# A helical minibinder against a DUF6438 protein

The target is a DUF6438 domain-containing protein from Oceanobacillus halotolerans, possibly just one domain of it: MFIELFISRTPCYGECPVYDVVVNNKGDVQWQGHEFVYHVGEAEWKVSKNKINDIERLLEAFDYRSFTYPEPDMFATDLPSCITKVVFDDGFVKEVNHDLGDDQSFYNNGKDSLHNLEKFENKLEQILGLQKVIKNG

The starting design is a 64-residue minibinder: SMTKEDLKEFLEEIREEAKENFKRFVERYAGSPDPKWAARVFEQRVDKLVKKAKRVIKKYKRSQ

The site is mostly loops. On one side, the target's T10 to G14 loop lies near V18, H34 and E35. On the other, its P72 to P80 loop lies near S81 and the acidic D99 and D102. The binder's helix 2 spans both sides, while helix 1 meets the target around Y13 and E35.

Every structure and binding effect described here is predicted by computation, not measured. Each round is compared with the working design, the best so far. Substitutions always name binder residues.

## Helix 2 across the site

Round 1 makes Q44I and K51N. The binder's Q44 hydrogen-bonds to the target's T10 and P11 backbone, and K51 forms salt bridges with the target's D99 and D102. Predicted affinity holds level, so the starting design stays. I44 only grazes its partners and N51 makes no lasting contact, which suggests that these polar links are dispensable.

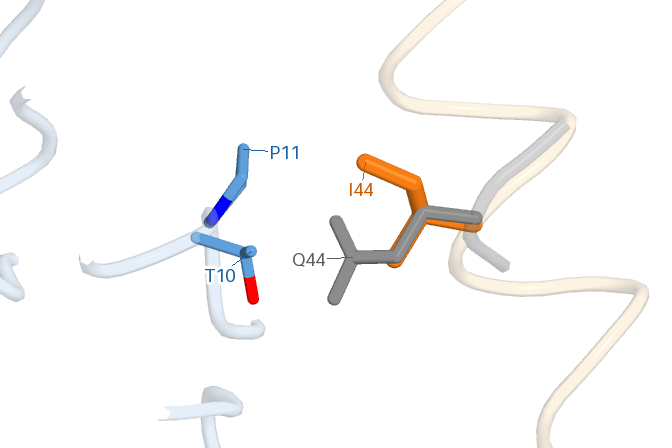
Q44I beside the target's T10 and P11, with the old side chain gray, the new one orange and target residues blue. These views use one predicted model apiece and draw its polar contacts as dashes; some don't hold up in repeat predictions, and the text doesn't count them.

Round 2 pairs W37Y with R40K. W37 rests against the target's P11, V18, H34 and E35 and hydrogen-bonds to E35, while R40 bridges to D20. Predicted affinity is about the same, and neither substitution is kept. K40 loses the bridge, but Y37 retains all of its partners except P11, so a smaller aromatic ring seems adequate there.

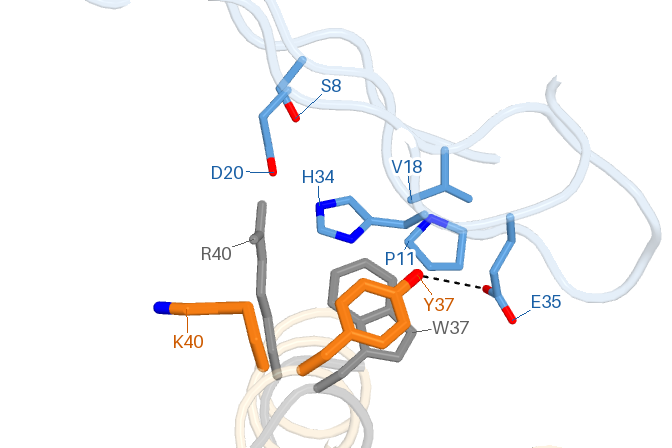
W37Y and R40K with the target's P11, V18, D20, H34 and E35.

Round 3 tries K48H and K51Y. K48 hydrogen-bonds to the target's S81 and the backbone of L79 and P80, and shares D99 with K51. The variant is expected to be a much weaker binder and is dropped. It has no reliable modelled pose. Histidine, shorter and mostly neutral, probably cannot replace lysine's network, though Y51 may share the blame.

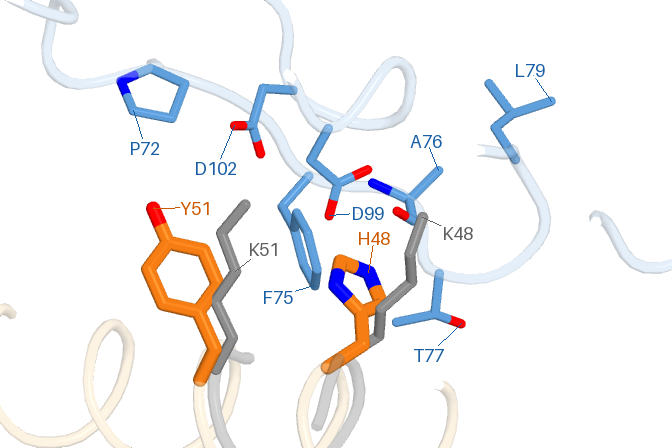
K48H and K51Y laid onto the earlier pose, near the target's L79, D99 and D102.

Round 4 makes K51F alone, replacing the lysine that bridges to the target's D99 and D102. Predicted affinity falls, the pose is uncertain, and K51 stays. Since asparagine is tolerated in round 1, lost charge is unlikely to be the whole story. A bulky, nonpolar ring may sit poorly beside these carboxylates.

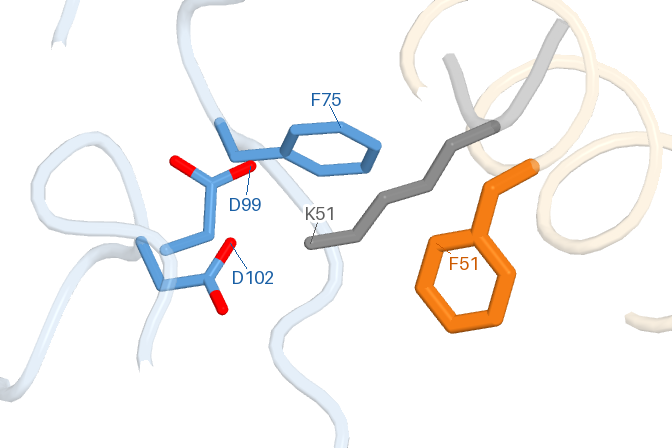
K51F with the target's F75, D99 and D102.

## The F75 and T77 surface

Round 5 combines E17H and K52Q. E17 brushes the target's T77, and K52 lies against F75 and T77. This is expected to be a weaker binder and is set aside. No dependable pose emerges. Glutamine may offer F75 less nonpolar surface than lysine's long stem, but E17H could also matter.

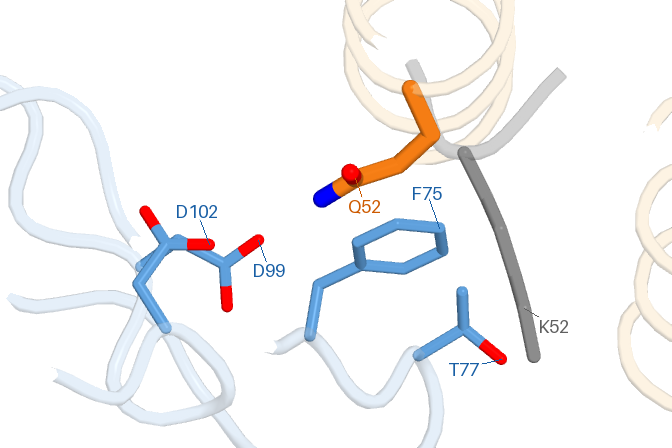
K52Q with the target's F75, T77, D99 and D102.

Round 6 makes Y29F and K52T. Y29 touches and hydrogen-bonds to the target's E35, while K52 covers F75 and T77. Predicted affinity falls, and both residues stay as they were. The pose is again unclear. Phenylalanine lacks the hydroxyl and threonine lacks lysine's reach, so either could be responsible.

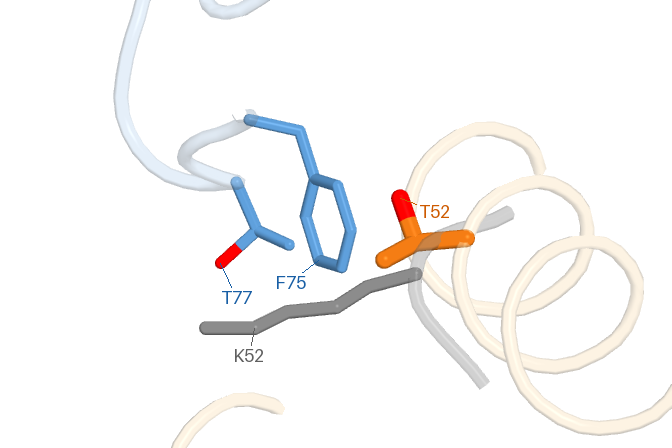
K52T beside the target's F75 and T77.

Round 7 brings R24I, R40K, K52F and R62K. The old residues meet the target at Y13, D20, the F75 and T77 surface, and E71, respectively. Predicted affinity hardly moves, leaving the starting design in place. I24 still touches Y13, K40 keeps the D20 bridge, F52 rests on F75, and K62 loses E71. With rounds 5 and 6, this hints that position 52 needs nonpolar surface more than charge.

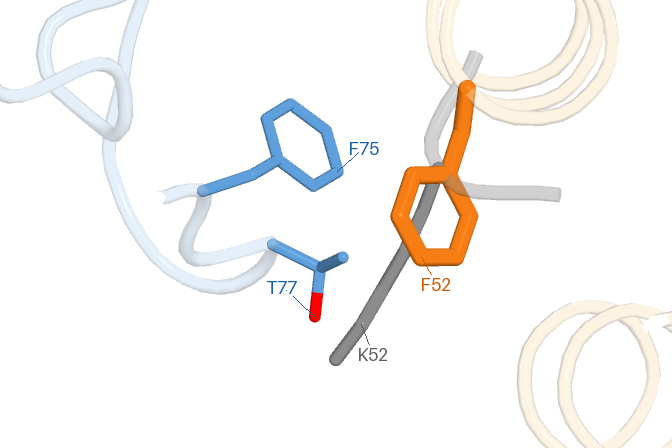
K52F beside the target's F75 and T77.

## The P11 side and the middle of helix 2

Round 8 makes only R40W, replacing the arginine paired with the target's D20. Predicted affinity rises, and this becomes the working design. W40 lies against P11, while the binder's W37 leaves P11, R28 loses its E35 bridge and Q44 its T10 bond. A broad aromatic face on proline is apparently worth more than the salt bridge.

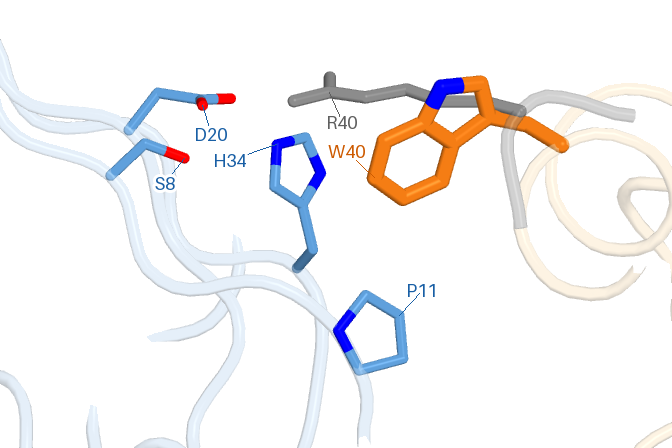
R40W with the target's S8, P11, D20 and H34.

Round 9 tests L49Y and R55V. L49 contacts the target's T77, and R55 lies along P72 and F75 while bridging to D102. The pair is expected to make a weaker binder and is not kept. No trustworthy pose results. Valine has neither arginine's reach nor its charge, although the larger Y49 may also interfere.

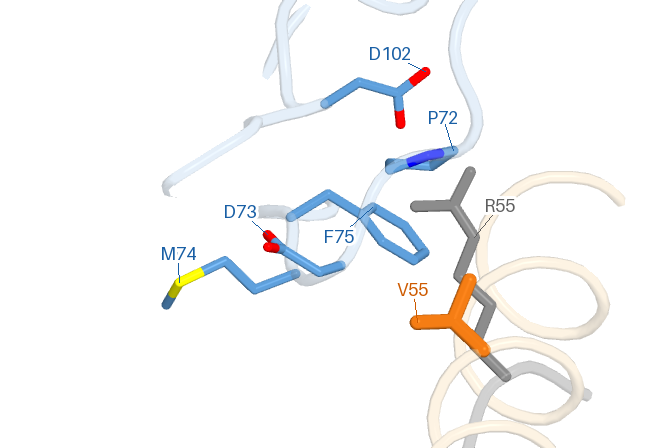
R55V with the target's P72, F75 and D102.

Round 10 changes the leucine against the target's T77 on its own, with L49S. Predicted affinity falls, so L49 remains. The pose is uncertain, but small, polar serine plausibly gives up nonpolar packing and also supports a helix less well.

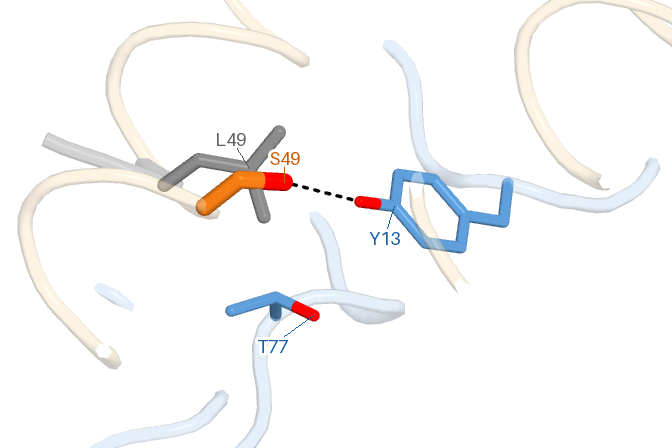
L49S with the target's Y13 and T77.

Round 11 makes Y29K and K48E. Y29 has been a partner of the target's E35, and K48 of L79, P80, S81 and D99. Predicted affinity falls sharply, and the variant is discarded. No convincing pose is found. A carboxylate facing D99 and backbone carbonyls should be repelled, which agrees with round 3, though neither round isolates K48.

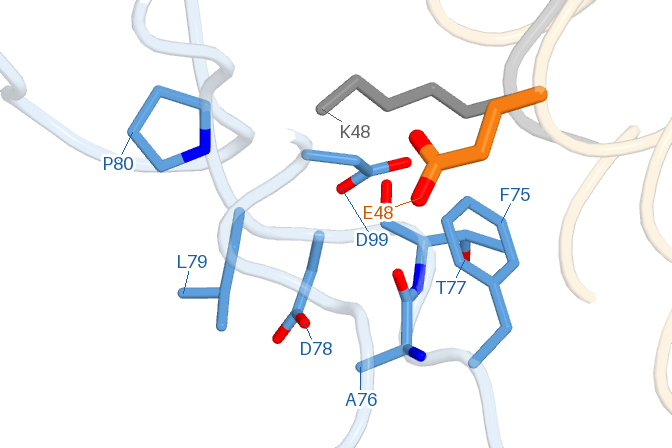
K48E laid onto the earlier pose, near the target's L79, P80 and D99.

Round 12 joins R45K with L49N. R45 touches the target's Y13 and bonds to the C12 backbone, while L49 meets T77. This is expected to be a far weaker binder and is not adopted. The pose is unresolved. Asparagine probably repeats serine's problem at position 49, and R45K may add to it.

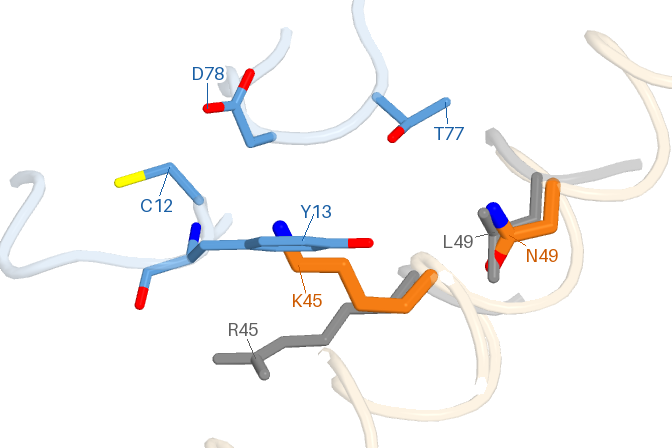
R45K and L49N laid onto the earlier pose, near the target's C12, Y13 and T77.

Round 13 makes S32N and W37Y. S32, in the binder's loop, has no regular target contact, and W37 meets the target's V18, H34 and E35. Predicted affinity rises, and both substitutions carry forward. N32 stays clear of the target, Y37 holds H34 and E35, and W40 now reaches V18. The smaller ring may make room for W40, which round 2 lacks, but N32 could contribute too.

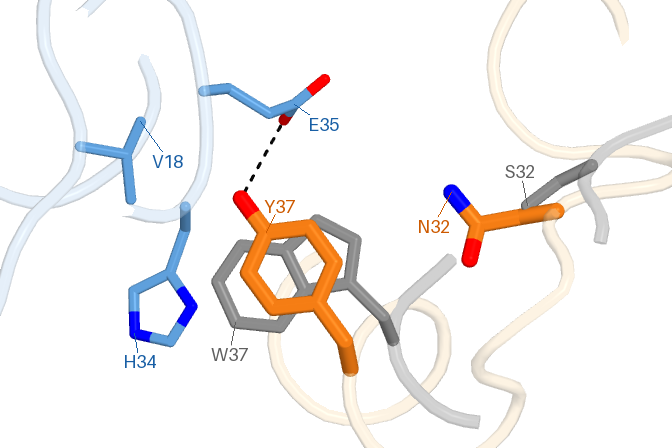
W37Y and S32N with the target's V18, H34 and E35.

## Around Y13 and the binder's loop

Round 14 introduces N21H, Q44L, R45M and R62K. N21 hydrogen-bonds to the target's Y13, R45 leans on Y13, Q44 touches P11, and R62 skims E71. The result is expected to be a stronger binder and becomes the working design. H21 packs against and hydrogen-bonds to both Y13 and T77. L44 meets T10, M45 grazes Y13 and L79, and K62 has no lasting partner. Histidine's link between the two target loops is a plausible cause, but it is not tested alone.

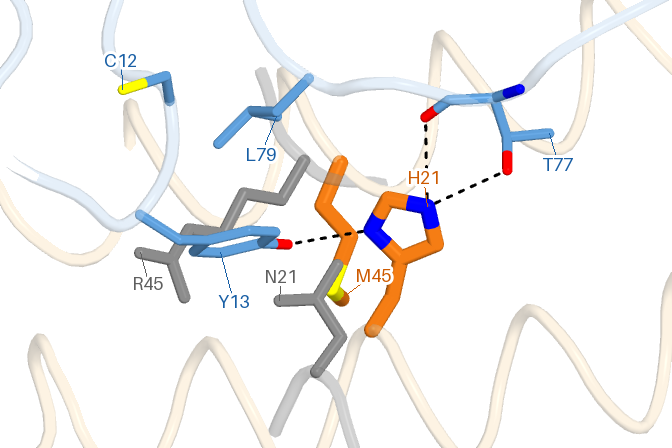
N21H and R45M with the target's C12, Y13, T77 and L79.

Round 15 makes E17D, R24A, L49Y and K51E. E17 now hydrogen-bonds to the target's T77, R24 touches Y13, L49 touches T77, and K51 bridges to D99. Predicted affinity falls steeply, and nothing is kept. A24 still meets Y13 and Y49 bonds to T77, but D17 and E51 lose contact, and H21 loses hydrogen bonds to Y13 and T77. Repulsion between E51 and D99 and the disturbance of H21 are both likely contributors.

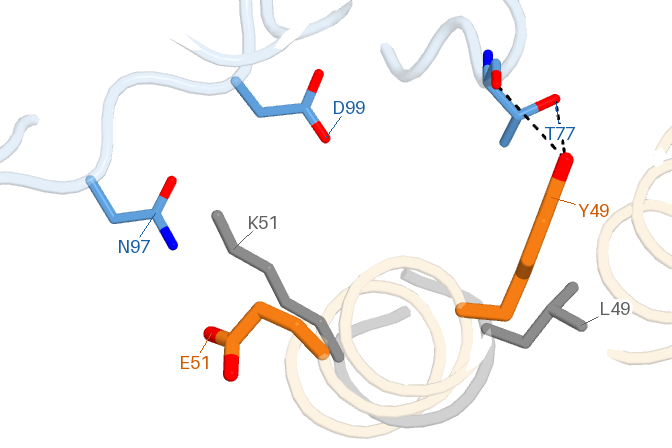
K51E and L49Y with the target's T77, N97 and D99.

Round 16 makes A30G in the binder's loop and A38V in helix 2. Neither alanine has a consistent target contact. Predicted affinity rises, and both substitutions join the working design. The new residues also stay off the target, while the binder's E17 and Y29 lose their bonds to T77 and E35, and L44 leaves T10. The contacts do not explain the gain, which may come from the binder's own fold.

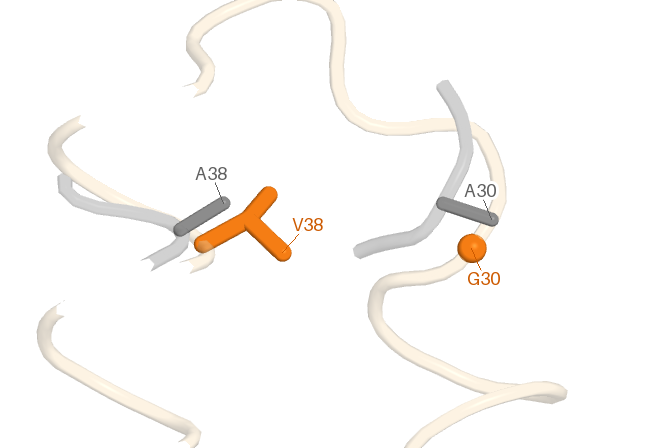
A30G and A38V, with no target residue close enough to draw.

Round 17 combines E17K, H21F, F25M and W40F. E17 skims the target's A76 and T77, and F25 skims Y13. H21 bonds to Y13 and T77, and W40 covers P11 and V18. The variant is expected to be a much weaker binder and is rejected. It yields no reliable pose. F21 cannot make histidine's side-chain hydrogen bonds and F40 offers a smaller face, but the four effects cannot be separated.

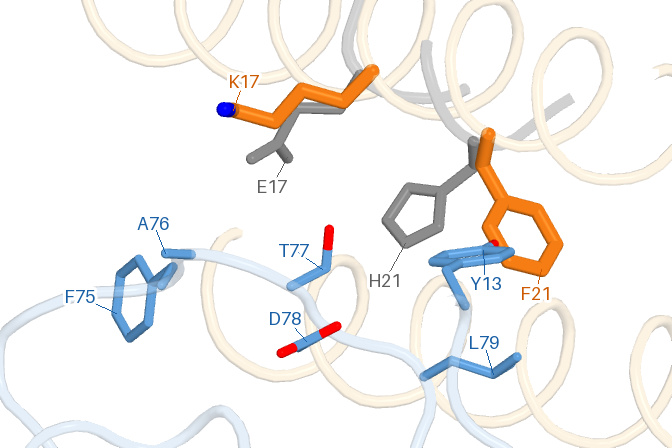
H21F and E17K laid onto the earlier pose, near the target's Y13, A76, T77 and D78.

## The interface as a whole

The best design comes from round 16 and carries N21H, A30G, S32N, W37Y, A38V, R40W, Q44L, R45M and R62K. Its interface is confidently modelled, and it is expected to be a far stronger binder than the start.

Its sequence is: SMTKEDLKEFLEEIREEAKEHFKRFVERYGGNPDPKYVAWVFELMVDKLVKKAKRVIKKYKKSQ

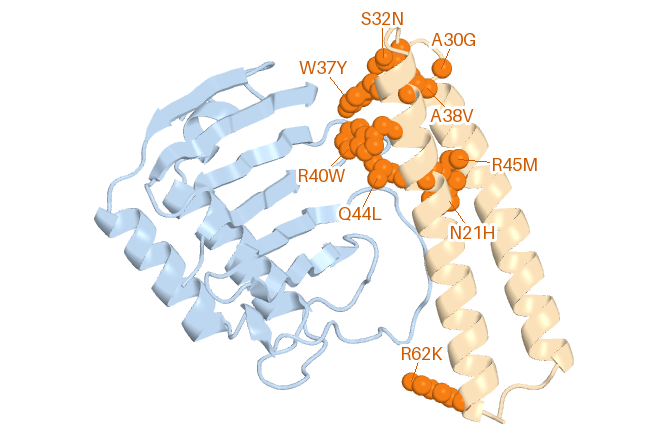
The final complex, with the target pale blue, the binder pale orange and the side chains that differ from the start as orange spheres.

The predictions favor nonpolar cover for the target's P11 and V18, most clearly from tryptophan at binder position 40, with V41 and L44 also on P11. They favor tyrosine at 37 against H34 and E35, and histidine at 21 linking Y13 to T77, though both arrive with other substitutions. The binder's R28 adds contacts with Y13 and E35.

Across the site, they favor lysine at 48 for the target's L79, P80, S81 and D99, and leucine at 49. Position 52 seems to need a long or aromatic side chain against F75, and arginine at 55 suits both F75 and D102. Position 51 can keep lysine or tolerate asparagine, and the bridges to D20 and E71 appear optional.

They argue against an aromatic ring at 51 and a small polar residue at 49. On evidence from combined substitutions, they also disfavor acidic side chains facing D99 and shorter ones at 48, 52 or 55.